# Tuning a minibinder against a HAD superfamily hydrolase

The starting design was a helical minibinder of 74 residues, set against the C-terminal region of a HAD superfamily hydrolase from Halobacteriales. All structures and outcomes here were computed, and none was measured in an experiment.

Target sequence: MTTAIFFDCDGTLVRFERSYADLLRDVFEAELGGAPDRYLGAYDEGFSAAFESLEPDPVRRGMEAVLEEAARDGDPDAMVASLQAAEHEHTTVPEGTRESLDALRESNRLGVLTNGVGDWQREKLAAHDLLPYFETVVSSYDVGAHKPAPEPFEEARRRIDAERYVMVGDSDSDIEGARNAGFVPVRVEERADAPEFWTTVRALV

Starting binder: SVKERLERYYDIIEKYFGFIPEDILNYMKDLKEDAGDDDEERRRVIDRYRRLMALYSPFLSPEDREKVKEFIKR

This is the structural model for those sequences.
Amino acid sequence: MTTAIFFDCDGTLVRFERSYADLLRDVFEAELGGAPDRYLGAYDEGFSAAFESLEPDPVRRGMEAVLEEAARDGDPDAMVASLQAAEHEHTTVPEGTRESLDALRESNRLGVLTNGVGDWQREKLAAHDLLPYFETVVSSYDVGAHKPAPEPFEEARRRIDAERYVMVGDSDSDIEGARNAGFVPVRVEERADAPEFWTTVRALV
Amino acid sequence: SVKERLERYYDIIEKYFGFIPEDILNYMKDLKEDAGDDDEERRRVIDRYRRLMALYSPFLSPEDREKVKEFIKR
Repeated sequence: MTTAIFFDCDGTLVRFERSYADLLRDVFEAELGGAPDRYLGAYDEGFSAAFESLEPDPVRRGMEAVLEEAARDGDPDAMVASLQAAEHEHTTVPEGTRESLDALRESNRLGVLTNGVGDWQREKLAAHDLLPYFETVVSSYDVGAHKPAPEPFEEARRRIDAERYVMVGDSDSDIEGARNAGFVPVRVEERADAPEFWTTVRALV
Repeated sequence: SVKERLERYYDIIEKYFGFIPEDILNYMKDLKEDAGDDDEERRRVIDRYRRLMALYSPFLSPEDREKVKEFIKR
């Protein structure tokens, strides 16, 4: 029996050490000399509008909105690069993750299934030396639809042919999408009254 | 029979392990049904059932853990 195991990236394979608002504030402090709350609001509006519609370059769109709010000329590409570097610096691979991926790949085929821009997520995985564990990284931008829509899961099946599919993630979109697509959903959660999710995944397969 | 043994393990899961997430319980049921008439697949499903019961047994009450102990150990 063949099994493909797909993982979300953020909140599953890597964890942010700081709030995302604090990462944005660090970028705004460094690039603009200040980080008032209205910049966070502008970023969120610009990013979300593009991301929800799968428009190109959603981070850049967020940074352009910040520059408009600040009424300043600036370099949105420098701000994008600064945020990307901050993401790589302030994410970590949870203890036991590499050992679990090593064990799982001995008998299973592994992939990533993420809502996001593919290169953005691949580069974060590469920065943590996680990319070699995975045959493929399927992004919502590759298929023009975000989880829980079926298209990302259909693409995951096309990239890795298997008899059974598991989806590991921390959000409702991972669980709902997996359930609807016939993937076995495993929620990432840390509760005293439940087994750790890596142990659960390894017991399933 | 291996079929009867598999059904007995599944009955124990239903009786004592209802707190396992529903998606995982549904997967365990699908494994049993997908094994069909293949005794080698049935044995593989039994082994998975044993691993999952062992994983979740620390979360049982002490009384229930004692009742299922023999199904986990062999």

The binder sat on its second and third helices. From helix 2, D23 and D34 formed salt bridges with target R179 and R164, respectively, while Y27 lay against target R164, V184 and L204. From helix 3, R48 and L52 met the target's last three residues, and L55, Y56 and F59 gathered around target P195.

Each round tested one or two mutations on the template, meaning the best design so far.

## Round 1: Positions 34 and 71

D to E at position 34, together with F to L at position 71, was predicted to be neutral. The longer acid kept the salt bridge to target R164, suggesting some tolerance in reach. Position 71, in helix 4, had no lasting contact with the target in either form. Neither mutation was kept.

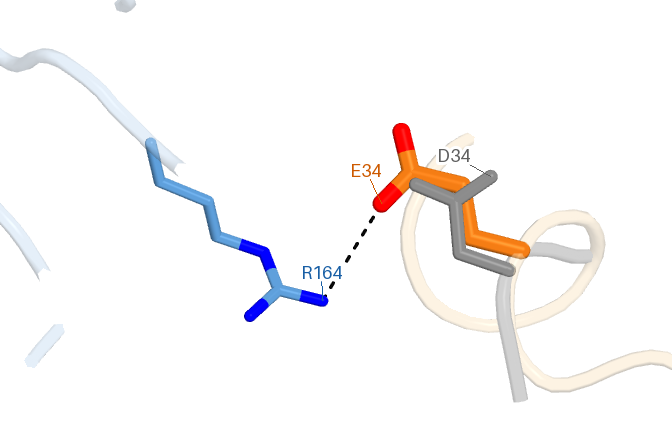
D to E at position 34, with the old side chain in gray, the new one in orange and target R164 in blue. In every panel, a dashed line is a polar contact in that particular model; the description keeps to bonds found in a majority of the models.

## Round 2: Positions 28 and 41

M to L at position 28 and E to L at position 41 came out ahead in the prediction, and both entered the template. Neither site, in helices 2 and 3 respectively, steadily touched the target before or after. Binder R48, however, gained contact with target L204 and no longer sat near the like charge of target R164. The benefit may have been indirect, and it could not be assigned to either mutation alone.

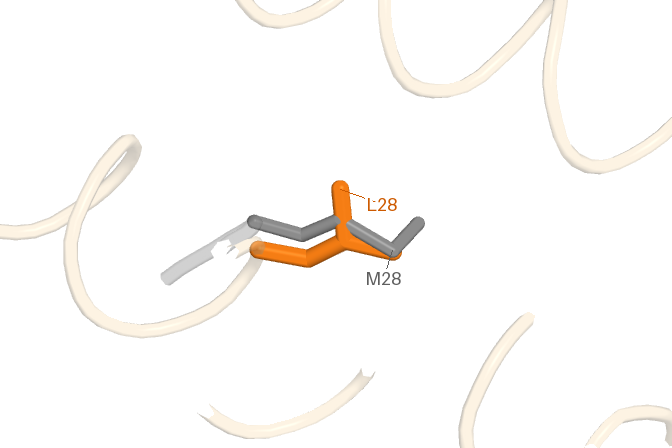
M to L at position 28, with no target residue near enough to draw.

## Round 3: Position 51

R to H at position 51 was disfavored by the calculation. This helix 3 arginine had donated a hydrogen bond to the backbone of target A203, and with histidine the binder could not be placed reliably. The shorter, mostly uncharged side chain may have been unable to replace that bond. Arginine stayed.

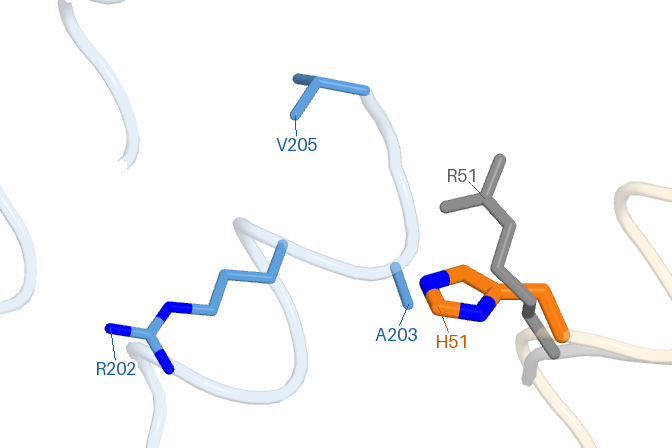
R to H at position 51, beside target R202, A203 and V205.

## Round 4: Position 23

D to E at position 23 was predicted to weaken binding sharply and was discarded. Aspartate had paired with target R179 while resting against target P185. Glutamate preserved the charge, but the modelled complex became too uncertain to read. One extra methylene may have been too much for this site.

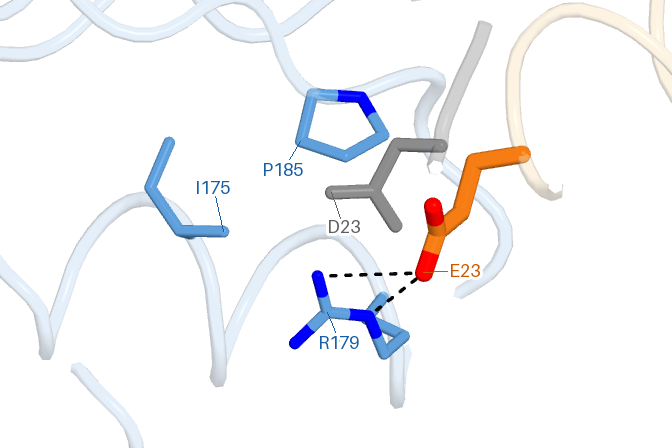
D to E at position 23, with target I175, R179 and P185.

## Round 5: Position 55

With L to V at position 55, the design was predicted to bind much more tightly and became the template. Leucine had touched target P195, T199 and T200. Valine kept the first two and exchanged T200 for A203, while neighboring binder Y56 gained a hydrogen bond to target T200. The smaller hydrophobic side chain plausibly let helix 3 settle into a better fit.

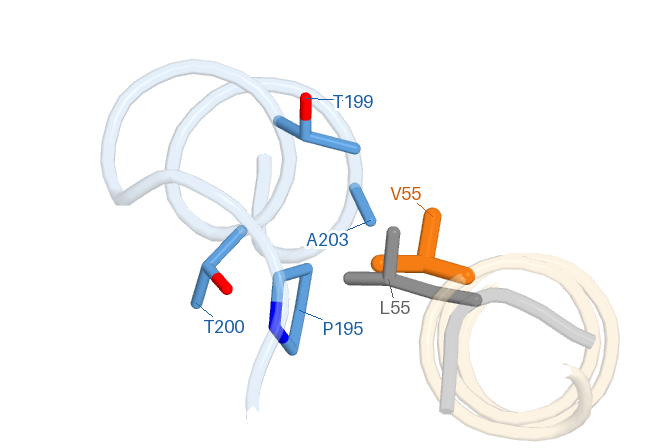
L to V at position 55, among target P195, T199, T200 and A203.

## Round 6: Positions 31 and 48

L to D at position 31, paired with R to Y at position 48, came out behind in the prediction. In helix 2, position 31 traded packing against target M1 and R164 for a salt bridge to R164, while binder D34 lost its own bridge. Tyrosine also bonded to target R164, but gave up arginine's hydrogen bond to the target L204 backbone and its contact with V205.

Binder Y27 and L52 lost some packing too, although binder R44 reached target M1. The new interactions seemed not to repay those they displaced, and both mutations were dropped.

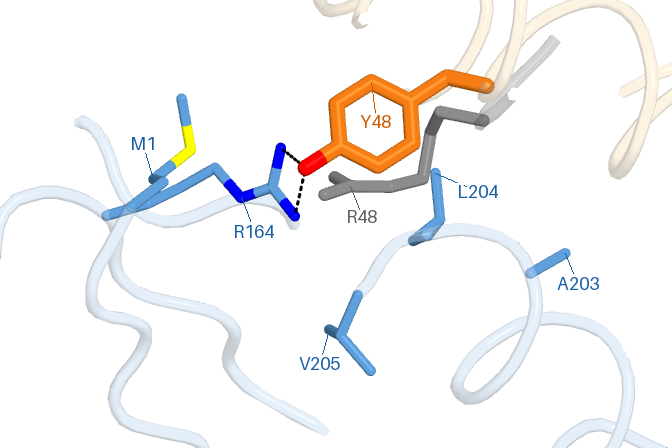
R to Y at position 48, with target M1, R164 and A203 through V205.

## Round 7: Position 64

D to N at position 64 was predicted to be deleterious, so the template stood. The mutation removed a charge from helix 4, where neither residue held a target contact. Binder V55 lost touch with target A203, but the contacts did not reveal why.

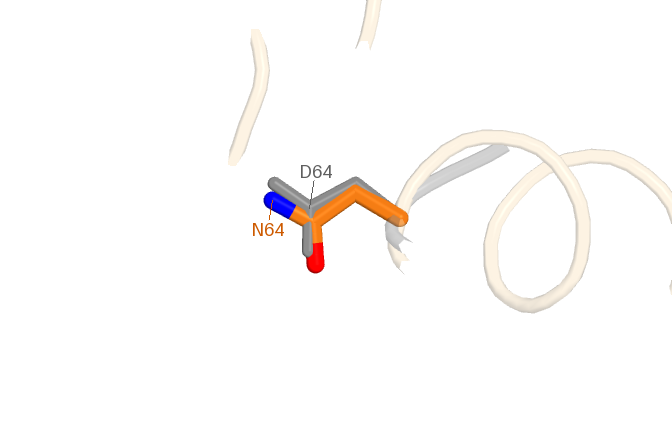
D to N at position 64, with no target residue within drawing range.

## Round 8: Position 56

Y to N at position 56 left the prediction essentially unchanged and was not adopted. Asparagine still touched target P195 but lacked the hydrogen bond to target T200, and binder V55 slipped off P195. Apparently neither the aromatic ring nor its hydrogen bond was indispensable.

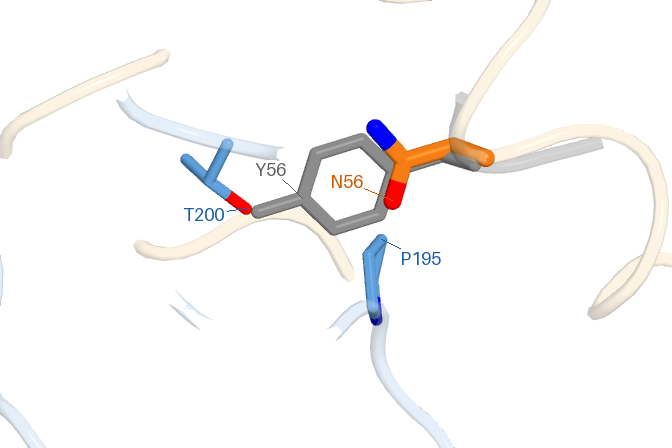
Y to N at position 56, next to target P195 and T200.

## Round 9: Position 24

The calculation disfavored I to M at position 24. In helix 2, isoleucine had only grazed target T200 and L204, whereas methionine pressed against both and reached target V186. Binder Y56 lost its hydrogen bond to T200, though a similar loss had been tolerated in round 8. Crowding, or the cost of ordering a flexible side chain, may have outweighed the added packing. Isoleucine remained.

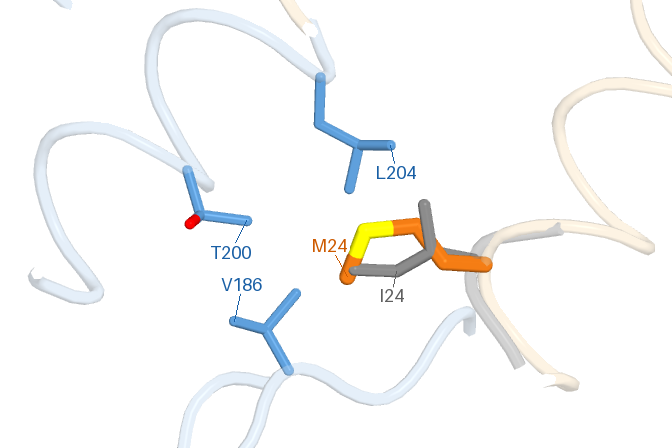
I to M at position 24, with target V186, T200 and L204.

## Round 10: Position 19

F to A at position 19 was predicted to strengthen binding and was carried forward. The phenylalanine, in the loop before helix 2, had made no persistent target contact. Alanine nestled against target D193, and a backbone hydrogen bond linked it to target R191, although binder V55 lost contact with target P195. Removing the bulky ring probably let the two loops approach each other.

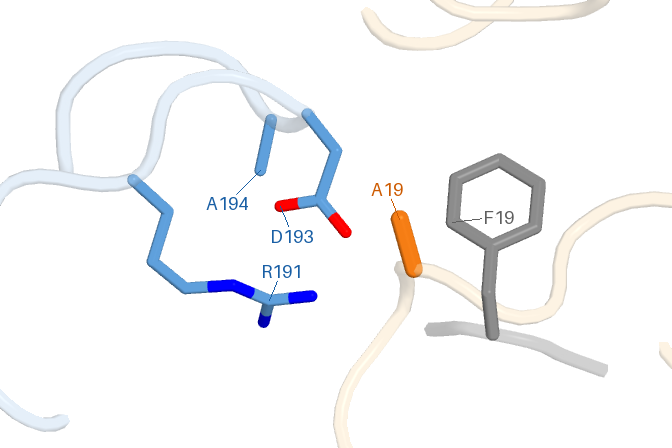
F to A at position 19, near target R191, D193 and A194.

## Round 11: Position 11

D to N at position 11 came out level with the template in the prediction. Neither the acid nor the amide engaged the target from this helix 1 site, consistent with its charge mattering little. The template was unchanged.

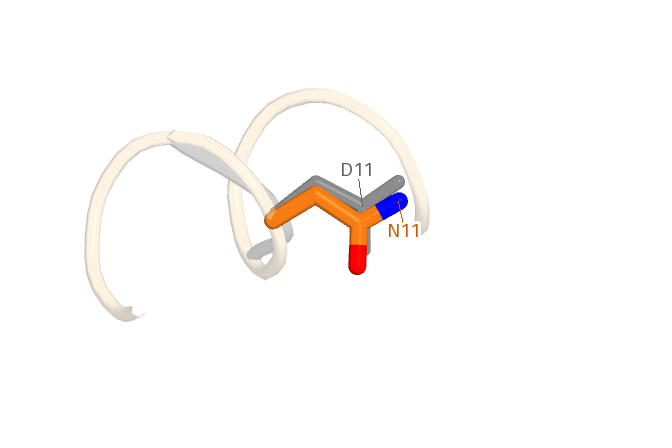
D to N at position 11, too far from the target for any of its residues to appear.

## Round 12: Position 59

After F to M at position 59, the design was predicted to bind more weakly and was set aside. Methionine touched the same target residues, D193, A194 and P195. Yet binder A19 lost its hydrogen bond to target R191, and binder V55 shifted from target A203 to P195. The rigid ring may have held the target loop in a position that suited these other contacts.

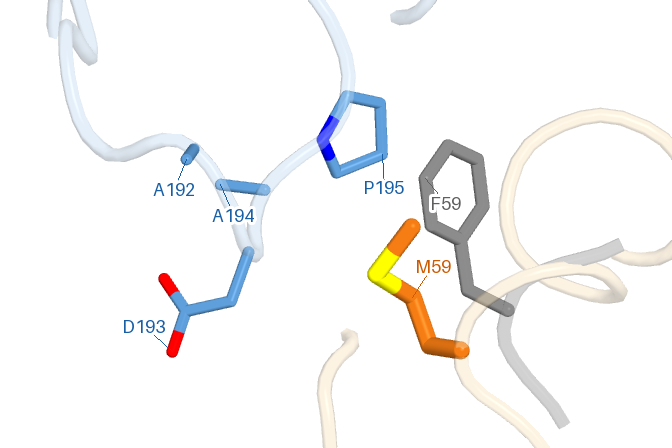
F to M at position 59, against target A192 through P195.

## Round 13: Position 56

Y to I at position 56 fell far behind in the prediction, and tyrosine was retained. It had touched target P195 and T200 and hydrogen-bonded to the latter. Isoleucine held no stable contact, and binder V55 lost target A203. Since asparagine had been tolerated on an earlier template, isoleucine's branched, nonpolar shape was a likelier cause than the missing ring alone.

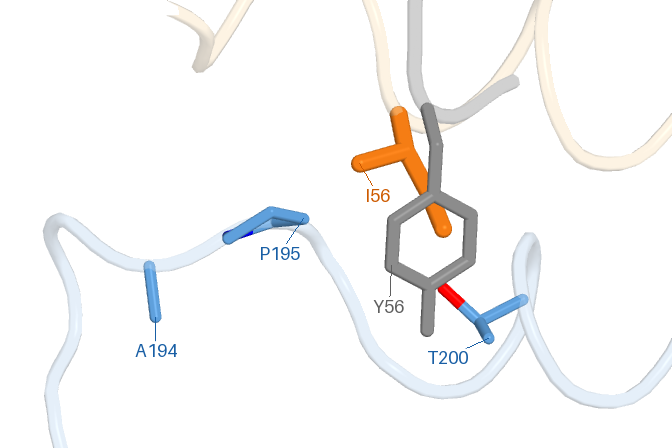
Y to I at position 56, with target A194, P195 and T200.

## Round 14: Positions 48 and 59

R to N at position 48 with F to M at position 59 was strongly disfavored by the calculation, and neither was kept. Asparagine bonded to the backbone of target A203 and L204 but lacked arginine's packing on L204 and V205. Methionine only brushed target D193 and P195. Binder A19 and R51 lost hydrogen bonds to target R191 and A203, respectively, and binder L31 left target M1. The setback exceeded that of methionine alone, suggesting that arginine's length mattered.

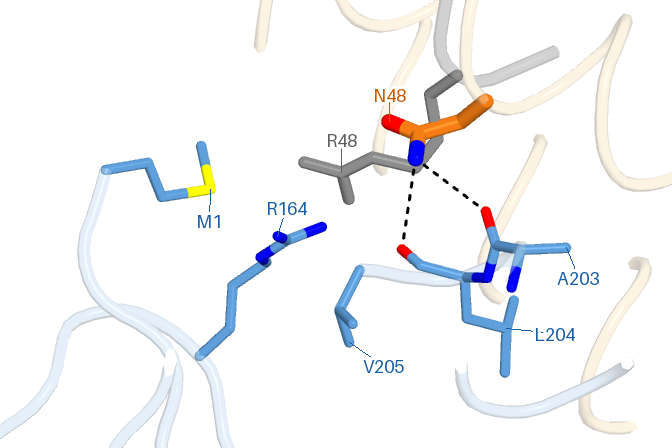
R to N at position 48, beside target M1, R164 and A203 through V205.

## Round 15: Positions 51 and 59

R to W at position 51 plus F to M at position 59 was predicted to be highly deleterious, leaving the template in place. Tryptophan still touched target A203 but lost arginine's hydrogen bonds to the backbone of target R202 and A203. Methionine kept its loop contacts, the shifts of round 12 recurred, and binder L52 also lost target A203. As in round 3, a ring seemed a poor substitute for arginine's long, charged reach.

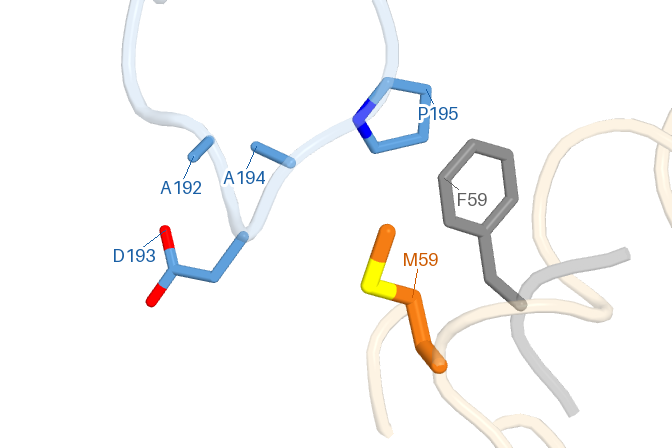
F to M at position 59, alongside target A192, D193, A194 and P195.

## What this target wants from a binder

The best design came from round 10 and finished far ahead of the start in the prediction, with a confidently modelled interface. It carried F to A at position 19, M to L at position 28, E to L at position 41 and L to V at position 55.

Final binder: SVKERLERYYDIIEKYFGAIPEDILNYLKDLKEDAGDDDELRRRVIDRYRRLMAVYSPFLSPEDREKVKEFIKR

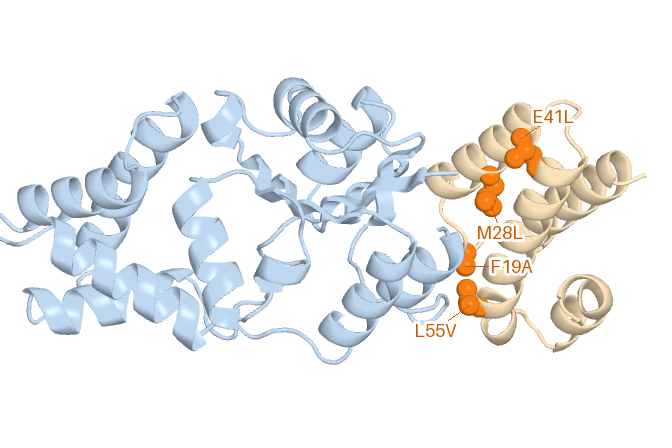
The final complex, with the target in pale blue, the binder in pale orange and side chains that differ from the start as orange spheres.

Along binder helix 2, the predictions favored acids facing the target's arginines: aspartate at 23 for R179, and apparently either acid at 34 for R164. Binder I24, Y27 and L31 supplied packing between them. On helix 3, they favored arginines at 48 and 51, bonding to the target's C-terminal backbone beside binder L52.

Around the target's R191 to T200 stretch, the calculation preferred a small residue at binder position 19, compact valine at 55, tyrosine at 56 (with asparagine tolerated) and phenylalanine at 59. Away from the interface, it favored the leucines at 28 and 41 as a pair, and aspartate over asparagine at 64.

The predictions argued against longer side chains at 23 and 24, rings at 51, isoleucine at 56, methionine at 59 and both combinations that replaced R48. Extra contacts were no guarantee of a predicted gain, especially when they came at the expense of existing ones.